# Fitting a minibinder to the helices of a mitochondrial translocase subunit

A helical surface that mixes leucines, valines and methionines with polar and charged side chains poses an awkward problem: a binder has to cover the nonpolar groups without stranding the polar ones away from water. Here that surface belonged to a mitochondrial import inner membrane translocase subunit from Aconoidasida, and the binder was a 77-residue helical miniprotein. All structures and binding effects below were predicted by computation, and none was measured in an experiment.

Target sequence: MSDTTAPQADLNTALNLLVLTMLNEQVKKVCFNKCFPSKFDDKLNKNEQICIAKCMDRMYEAHTILSQAVSEASKNITNSQQ

Starting binder: NKVSPERIREAAEEAFEEAQKIAEKLIKALKGKGINPLELALKILAAYSAAIVGQYDDEEDAREASEIFAEVIKEQL

Folding the sequences together gives this model.
């Protein structure tokens, strides 16, 4: 009963960072598999560099759009609990 | 070939189920009182869906898929 108050802001910050880490891991996995079909060459050519940049841009733009939808939906949840 | 809206919607629903499982595990592991599991699941879904959208070569197709996923997210509430 002595620990009924949790540092909610710290937990939300940690969870947001974890989700960002999950996104970054997915970006690396998807873009690597897409742009490096031979995969054992440690040198990037020009086309591979362009492919990675475009792939990352698409994924982060998509995440921005989806995060806005999440924020909108979460606003309704938070408002209802206040 | 064009991206099928029906297949995108199916992928989003399946991804949401997985995101809910992940959110429940994270809240249990972190003992996160006051964390809304649905809100966390939606954040995880947003990150997971970017991986699905990132597979499209055409920027317009990727944007269209993102908008369909956003629609599915809003429907969960």
């Amino acid at each position: 009963m002595s620990d009924t108050t949790a540092p909610q802001a710290d937990l939300n910050t940690a969870l947001n960072l974890l989700v960002l880490t999950m996104l970054n891991e997915q970006v690396k996995k998807v873009c690597f598999n897409k742009c490096f079909p031979s995969k054992f060459d440690d040198k990037l050519n020009k086309n591979e560099q362009i492919c990675i940049a475009k792939c990352m841009d698409r994924m982060y733009e998509a995440h921005t759009i989806l995060s806005q939808a999440v924020s909108e939906a979460s606003k309704n949840i938070t408002n209802s609990q206040q | 070939n064009k991206v099928s809206p029906e297949r995108i919607r199916e992928a989003a629903e399946e991804a949401f189920e997985e995101a809910q499982k992940i959110a429940e595990k994270l809240i249990k592991a972190l003992k996160g009182k006051g964390i809304n599991p649905l809100e966390l699941a939606l954040k995880i879904l947003a990150a997971y869906s970017a991986a699905i959208v990132g597979q499209y070569d055409d920027e317009e197709d990727a944007r269209e898929a993102s908008e369909i996923f956003a629609e599915v997210i809003k429907e969960q509430l």

Each step applied one or more replacements to the binder and was compared with the baseline, the best design up to that point.

## Helix 3, helix 2 and the loop between them

Step 1 was Y56F+I73L. In the loop, Y56 had made backbone hydrogen bonds with target K34 and R58, while I73 on helix 3 lay against target L66, A69 and V70. The pair ranked lower and was set aside. The complex could not be modelled reliably, so there were no new contacts to interpret.

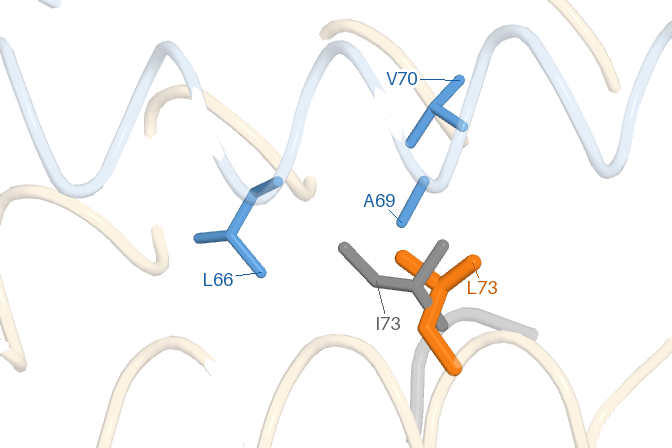
I73L is shown with target L66, A69 and V70, with the old side chain in gray, the new one in orange and target residues in blue. Throughout, dashed lines are the polar contacts of just the one model drawn; the text goes by what most predictions agree on, which may be fewer bonds.

Step 2 took Y56F alone, removing the hydroxyl from the residue that bonded to target K34 and R58. Predicted affinity was about the same, and the baseline stood. F56 kept the backbone bond to K34 but not to R58, which now met binder A62. The hydroxyl seemed dispensable, which pointed to I73L, alone or in combination, as the trouble in step 1.

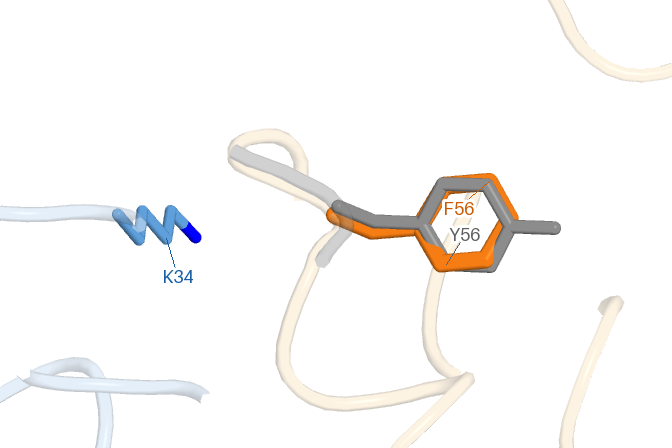
Y56F is shown beside target K34.

In step 3, A50Q lengthened a helix 2 residue whose methyl group rested on target M59 and H63. The variant underperformed in silico and was dropped. With no dependable model of the complex, I could only suspect that a polar amide was poorly suited to this partly nonpolar spot.

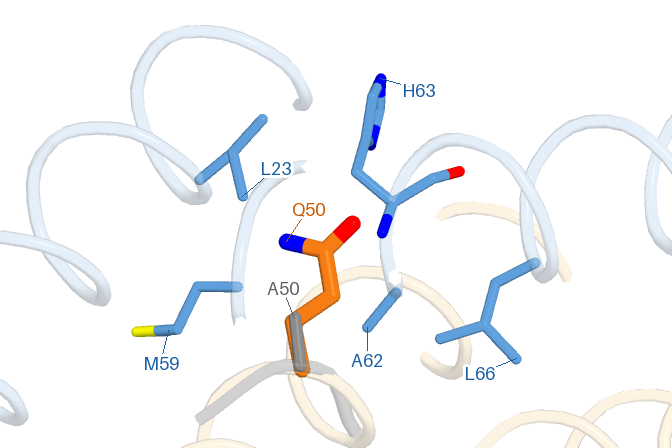
A50Q is shown among target L23, M59, A62, H63 and L66.

Step 4, F69L, exchanged a helix 3 ring that leaned on target L66 for a smaller aliphatic group. Predicted affinity was far higher, and this became the baseline. L69 only grazed L66, while some way off binder E39 gained a hydrogen bond to target S74. These contacts hardly explained so large a gain; perhaps the ring had hindered the seating of the helices.

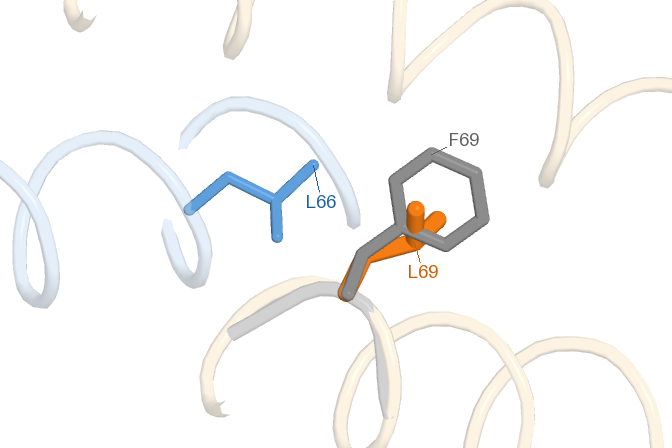
F69L is shown next to target L66.

## Along helix 2

Step 5 combined N36Q+A50V. Loop residue N36 had brushed target I77 and Q81, and A50 sat against target M59 and H63. The design ranked about level with the baseline and was not kept. Q36 stayed peripheral, whereas V50 additionally reached target L23 and A62. Other packing shifted, and binder G54 and Y56 lost their backbone bonds to target K34, so gains and losses may have cancelled.

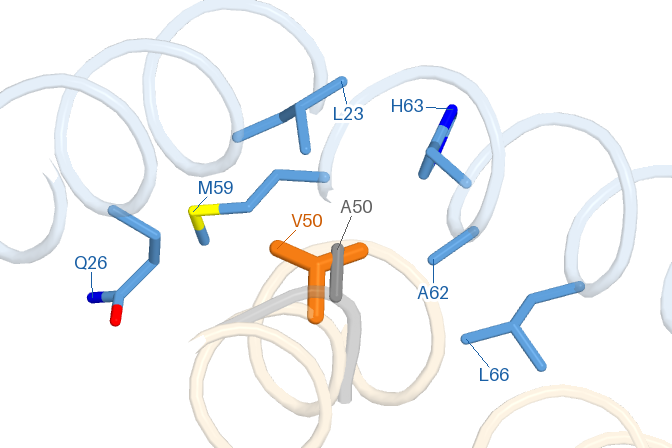
A50V is shown with target L23, Q26, M59, A62, H63 and L66.

L40V, in step 6, shortened a side chain that lay against target L15. It was computed to be roughly neutral, and leucine stayed. V40 made only glancing contact with L15; binder Y48 picked up target M22, and the hydrogen bond to target S74 disappeared. Close packing from position 40 apparently counted for little.

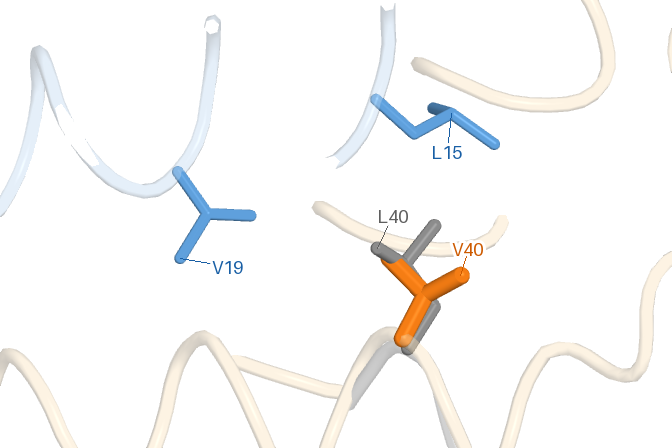
L40V is shown near target L15 and V19.

Step 7, A47V+A50L, enlarged two alanines a helical turn apart, the first touching target L23 and the second target M59 and H63. The pair outperformed the baseline in silico and was carried forward with F69L. V47 now spanned target M22, L23 and Q26, with a backbone hydrogen bond to Q26, and L50 added target A62. Binder Y48 and D57 gained backbone bonds to target Q26 and R58, respectively, although a few contacts elsewhere lapsed. The larger aliphatic groups probably filled space that the methyls had left open, but neither replacement could be credited alone.

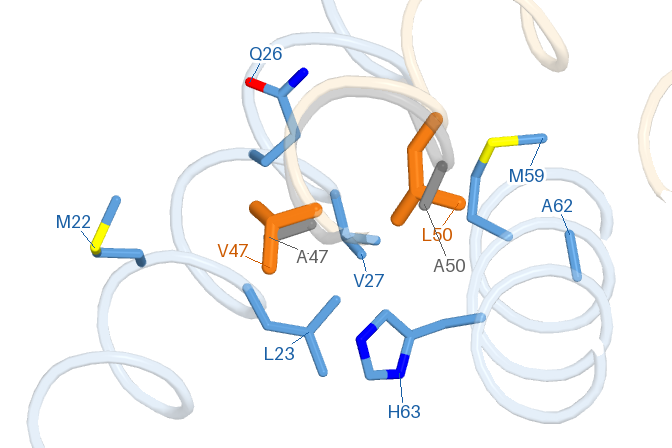
A47V+A50L is shown against target M22, L23, Q26, V27, M59, A62 and H63.

## Helix 3 and the middle of the interface

Step 8 was A62G+L77Q. The binder's A62 had rested on target R58, and its terminal L77 skimmed target A73 and N76. Predicted affinity hardly moved, leaving the baseline in place. Neither new residue held a lasting contact, while binder E59 formed a salt bridge with target R58 and binder S66 met target I65. The lost contacts were presumably minor or compensated.

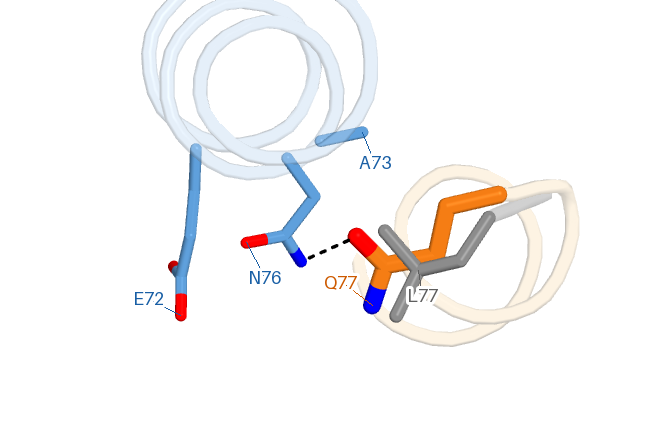
L77Q is shown with target E72, A73 and N76.

Step 9 introduced V47Y+A70M. V47 had engaged target M22, L23 and Q26, and A70 lay just within reach of target I65, L66 and A69. This design ranked far lower and was discarded. Y47 kept the valine's partners and M70 settled against target I65 and A69, but binder I44, A46 and Y48 lost interactions with target M22, L66 and Q26, respectively. Added bulk may have shifted helix 2, though either replacement could have been responsible.

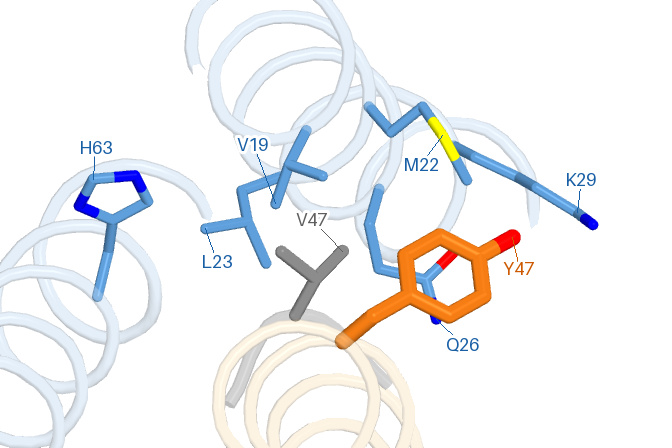
V47Y is shown among target V19, M22, L23, Q26, K29 and H63.

With L50K, step 10 put a charge where leucine had contacted target M59, A62 and H63. The replacement was computed to be strongly unfavorable, so leucine remained. K50 hydrogen-bonded to target H63 and reached target L23, but both it and binder V53 let go of target M59. The new bond probably could not repay the cost of taking an ammonium group out of water, a reading consistent with the earlier glutamine.

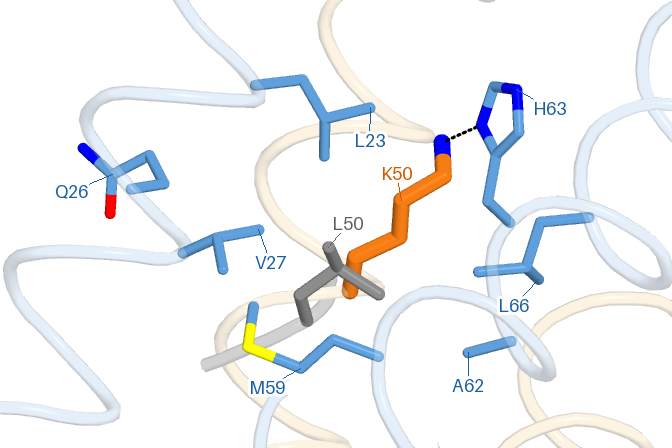
L50K is shown with target L23, Q26, V27, M59, A62, H63 and L66.

Step 11, V47G, removed the side chain that covered target M22, L23 and Q26. Predicted affinity was lower, and valine was retained. G47 had only faint contact with target L23, Q26 and H63. Lost packing was the likely cause, perhaps compounded by glycine's flexibility, which tends to destabilize a helix.

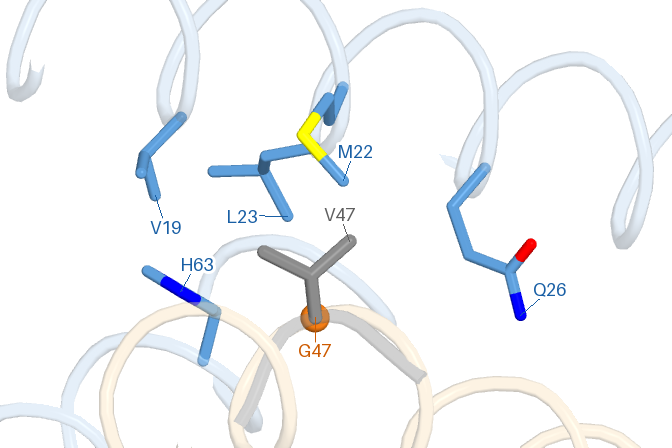
V47G is shown facing target V19, M22, L23, Q26 and H63.

In step 12, L50F placed a ring at the position that met target M59, A62 and H63. It underperformed by a wide margin in silico and was not adopted. F50 touched a broader set of target residues, L23, Q26, V27, M59, H63 and L66, yet the backbone bonds from binder Y48 to target Q26 and from binder Y56 to target K34 were lost as other contacts formed. I took the ring to be too large or rigid for the space, since having more neighbors need not mean fitting better.

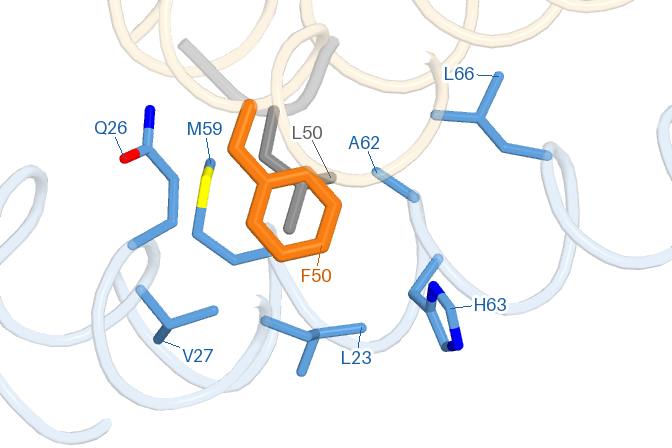
L50F is shown amid target L23, Q26, V27, M59, A62, H63 and L66.

## The edges of the interface

Step 13 applied L77Q by itself, at the terminus that lightly touched target A73 and N76. It ranked about even with the baseline, which was kept. Q77 lay against N76 this time, and binder S66 again met target I65. Together with step 8, this suggested that the chain end did not need to be hydrophobic.

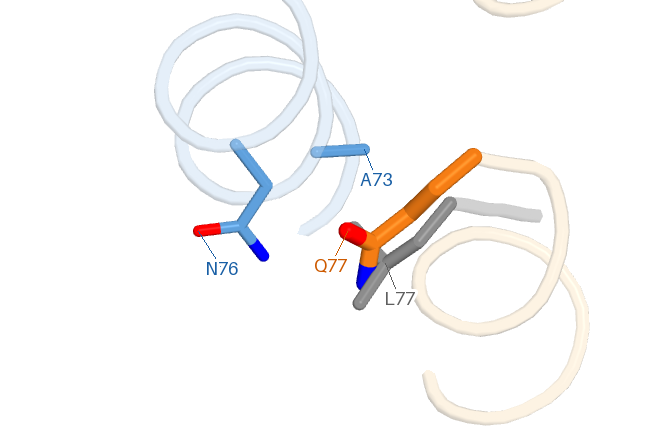
L77Q is shown beside target A73 and N76.

Step 14 paired G54L+K74L. G54 had made a backbone hydrogen bond to target K34, while K74 lay along target A69 and formed a salt bridge with target E72. The combination was computed to be unfavorable and was left behind. L54 contacted target V30, K34 and M59, and L74 contacted target A69, E72 and A73, but both original polar interactions vanished, as did backbone bonds from binder Y48 and Y56. The added packing seemed a poor trade, though the two replacements could not be separated.

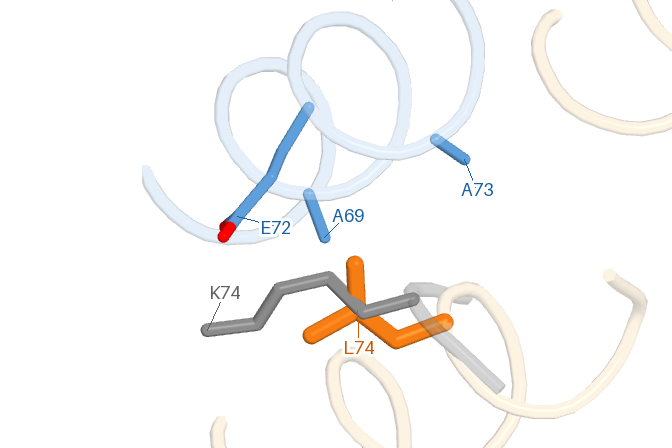
K74L is shown with target A69, E72 and A73.

E59D, in step 15, shortened an acidic helix 3 side chain that scarcely reached target R58. Predicted affinity was essentially unchanged, and so was the baseline. D59 formed a salt bridge with R58, and binder Y56 gained a backbone bond to the same arginine. Competition from water may have left these interactions with little net value.

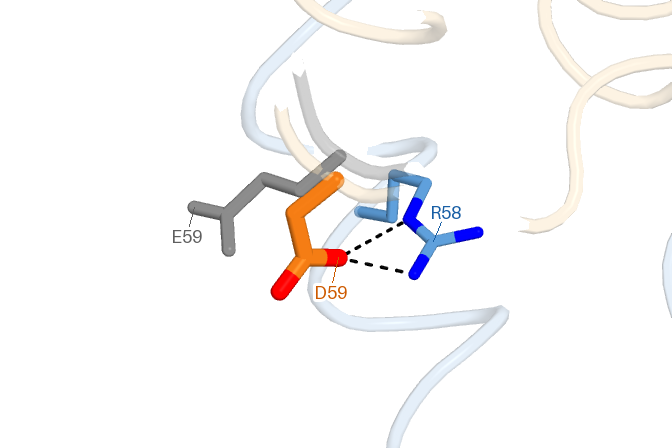
E59D is shown next to target R58.

Step 16 made L38I+E39M at the start of helix 2, where L38 rested on target I77 and E39 on target S74. The variant performed on a par with the baseline in silico and was not taken up. I38 largely withdrew from I77, while M39 covered both S74 and I77, so packing may simply have passed from one neighbor to the other.

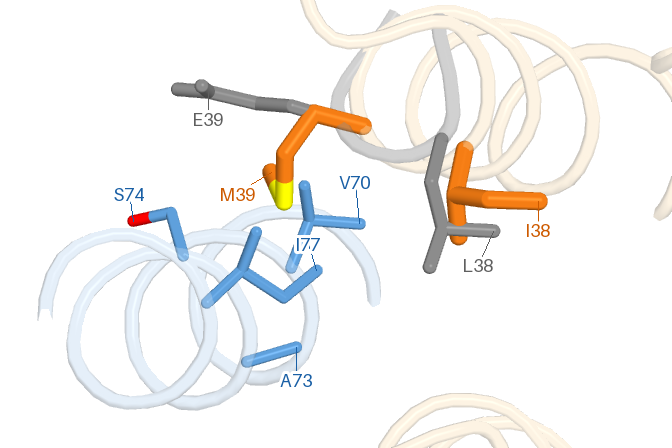
L38I+E39M is shown with target V70, A73, S74 and I77.

## The interface as a whole

The best design came from step 7. It carried A47V+A50L+F69L, and its predicted affinity was far higher than that of the starting binder.

Final binder: NKVSPERIREAAEEAFEEAQKIAEKLIKALKGKGINPLELALKILAVYSLAIVGQYDDEEDAREASEILAEVIKEQL

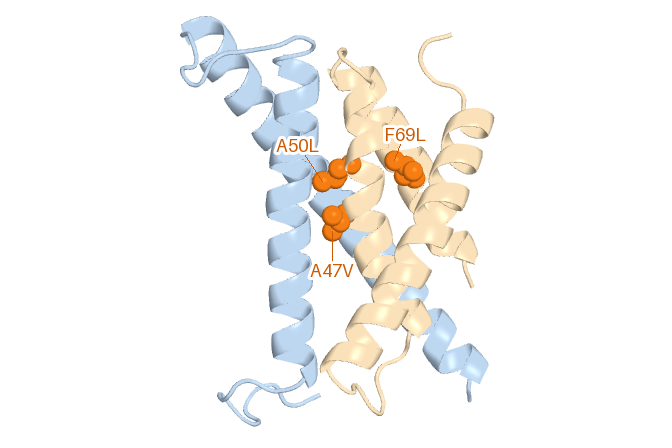
The whole final complex is shown with the target in pale blue, the binder in pale orange and the side chains that differ from the start as orange spheres.

The predictions favored medium-sized aliphatic side chains in the middle of the interface: valine at binder position 47, against target M22, L23 and Q26, together with leucine at 50, against target M59, A62 and H63. Leucine in place of phenylalanine at binder position 69 gave the clearest single gain, and binder I73 seemed worth preserving over target L66, A69 and V70.

Around that center, the favored model retained polar links: backbone bonds from binder Y48 to target Q26 and from binder G54 and Y56 to target K34, with salt bridges from binder D57 to target K34 and from binder K74 to target E72. Binder positions 36, 38, 39, 40, 56, 59, 62 and 77 tolerated the replacements tried, some only as parts of pairs, without evident benefit.

The predictions disfavored glutamine, lysine or phenylalanine at binder position 50 and glycine at 47. On the evidence of paired replacements only, they also argued against adding large side chains at 47 and 70 together, and against trading the polar links at 54 and 74 for leucines.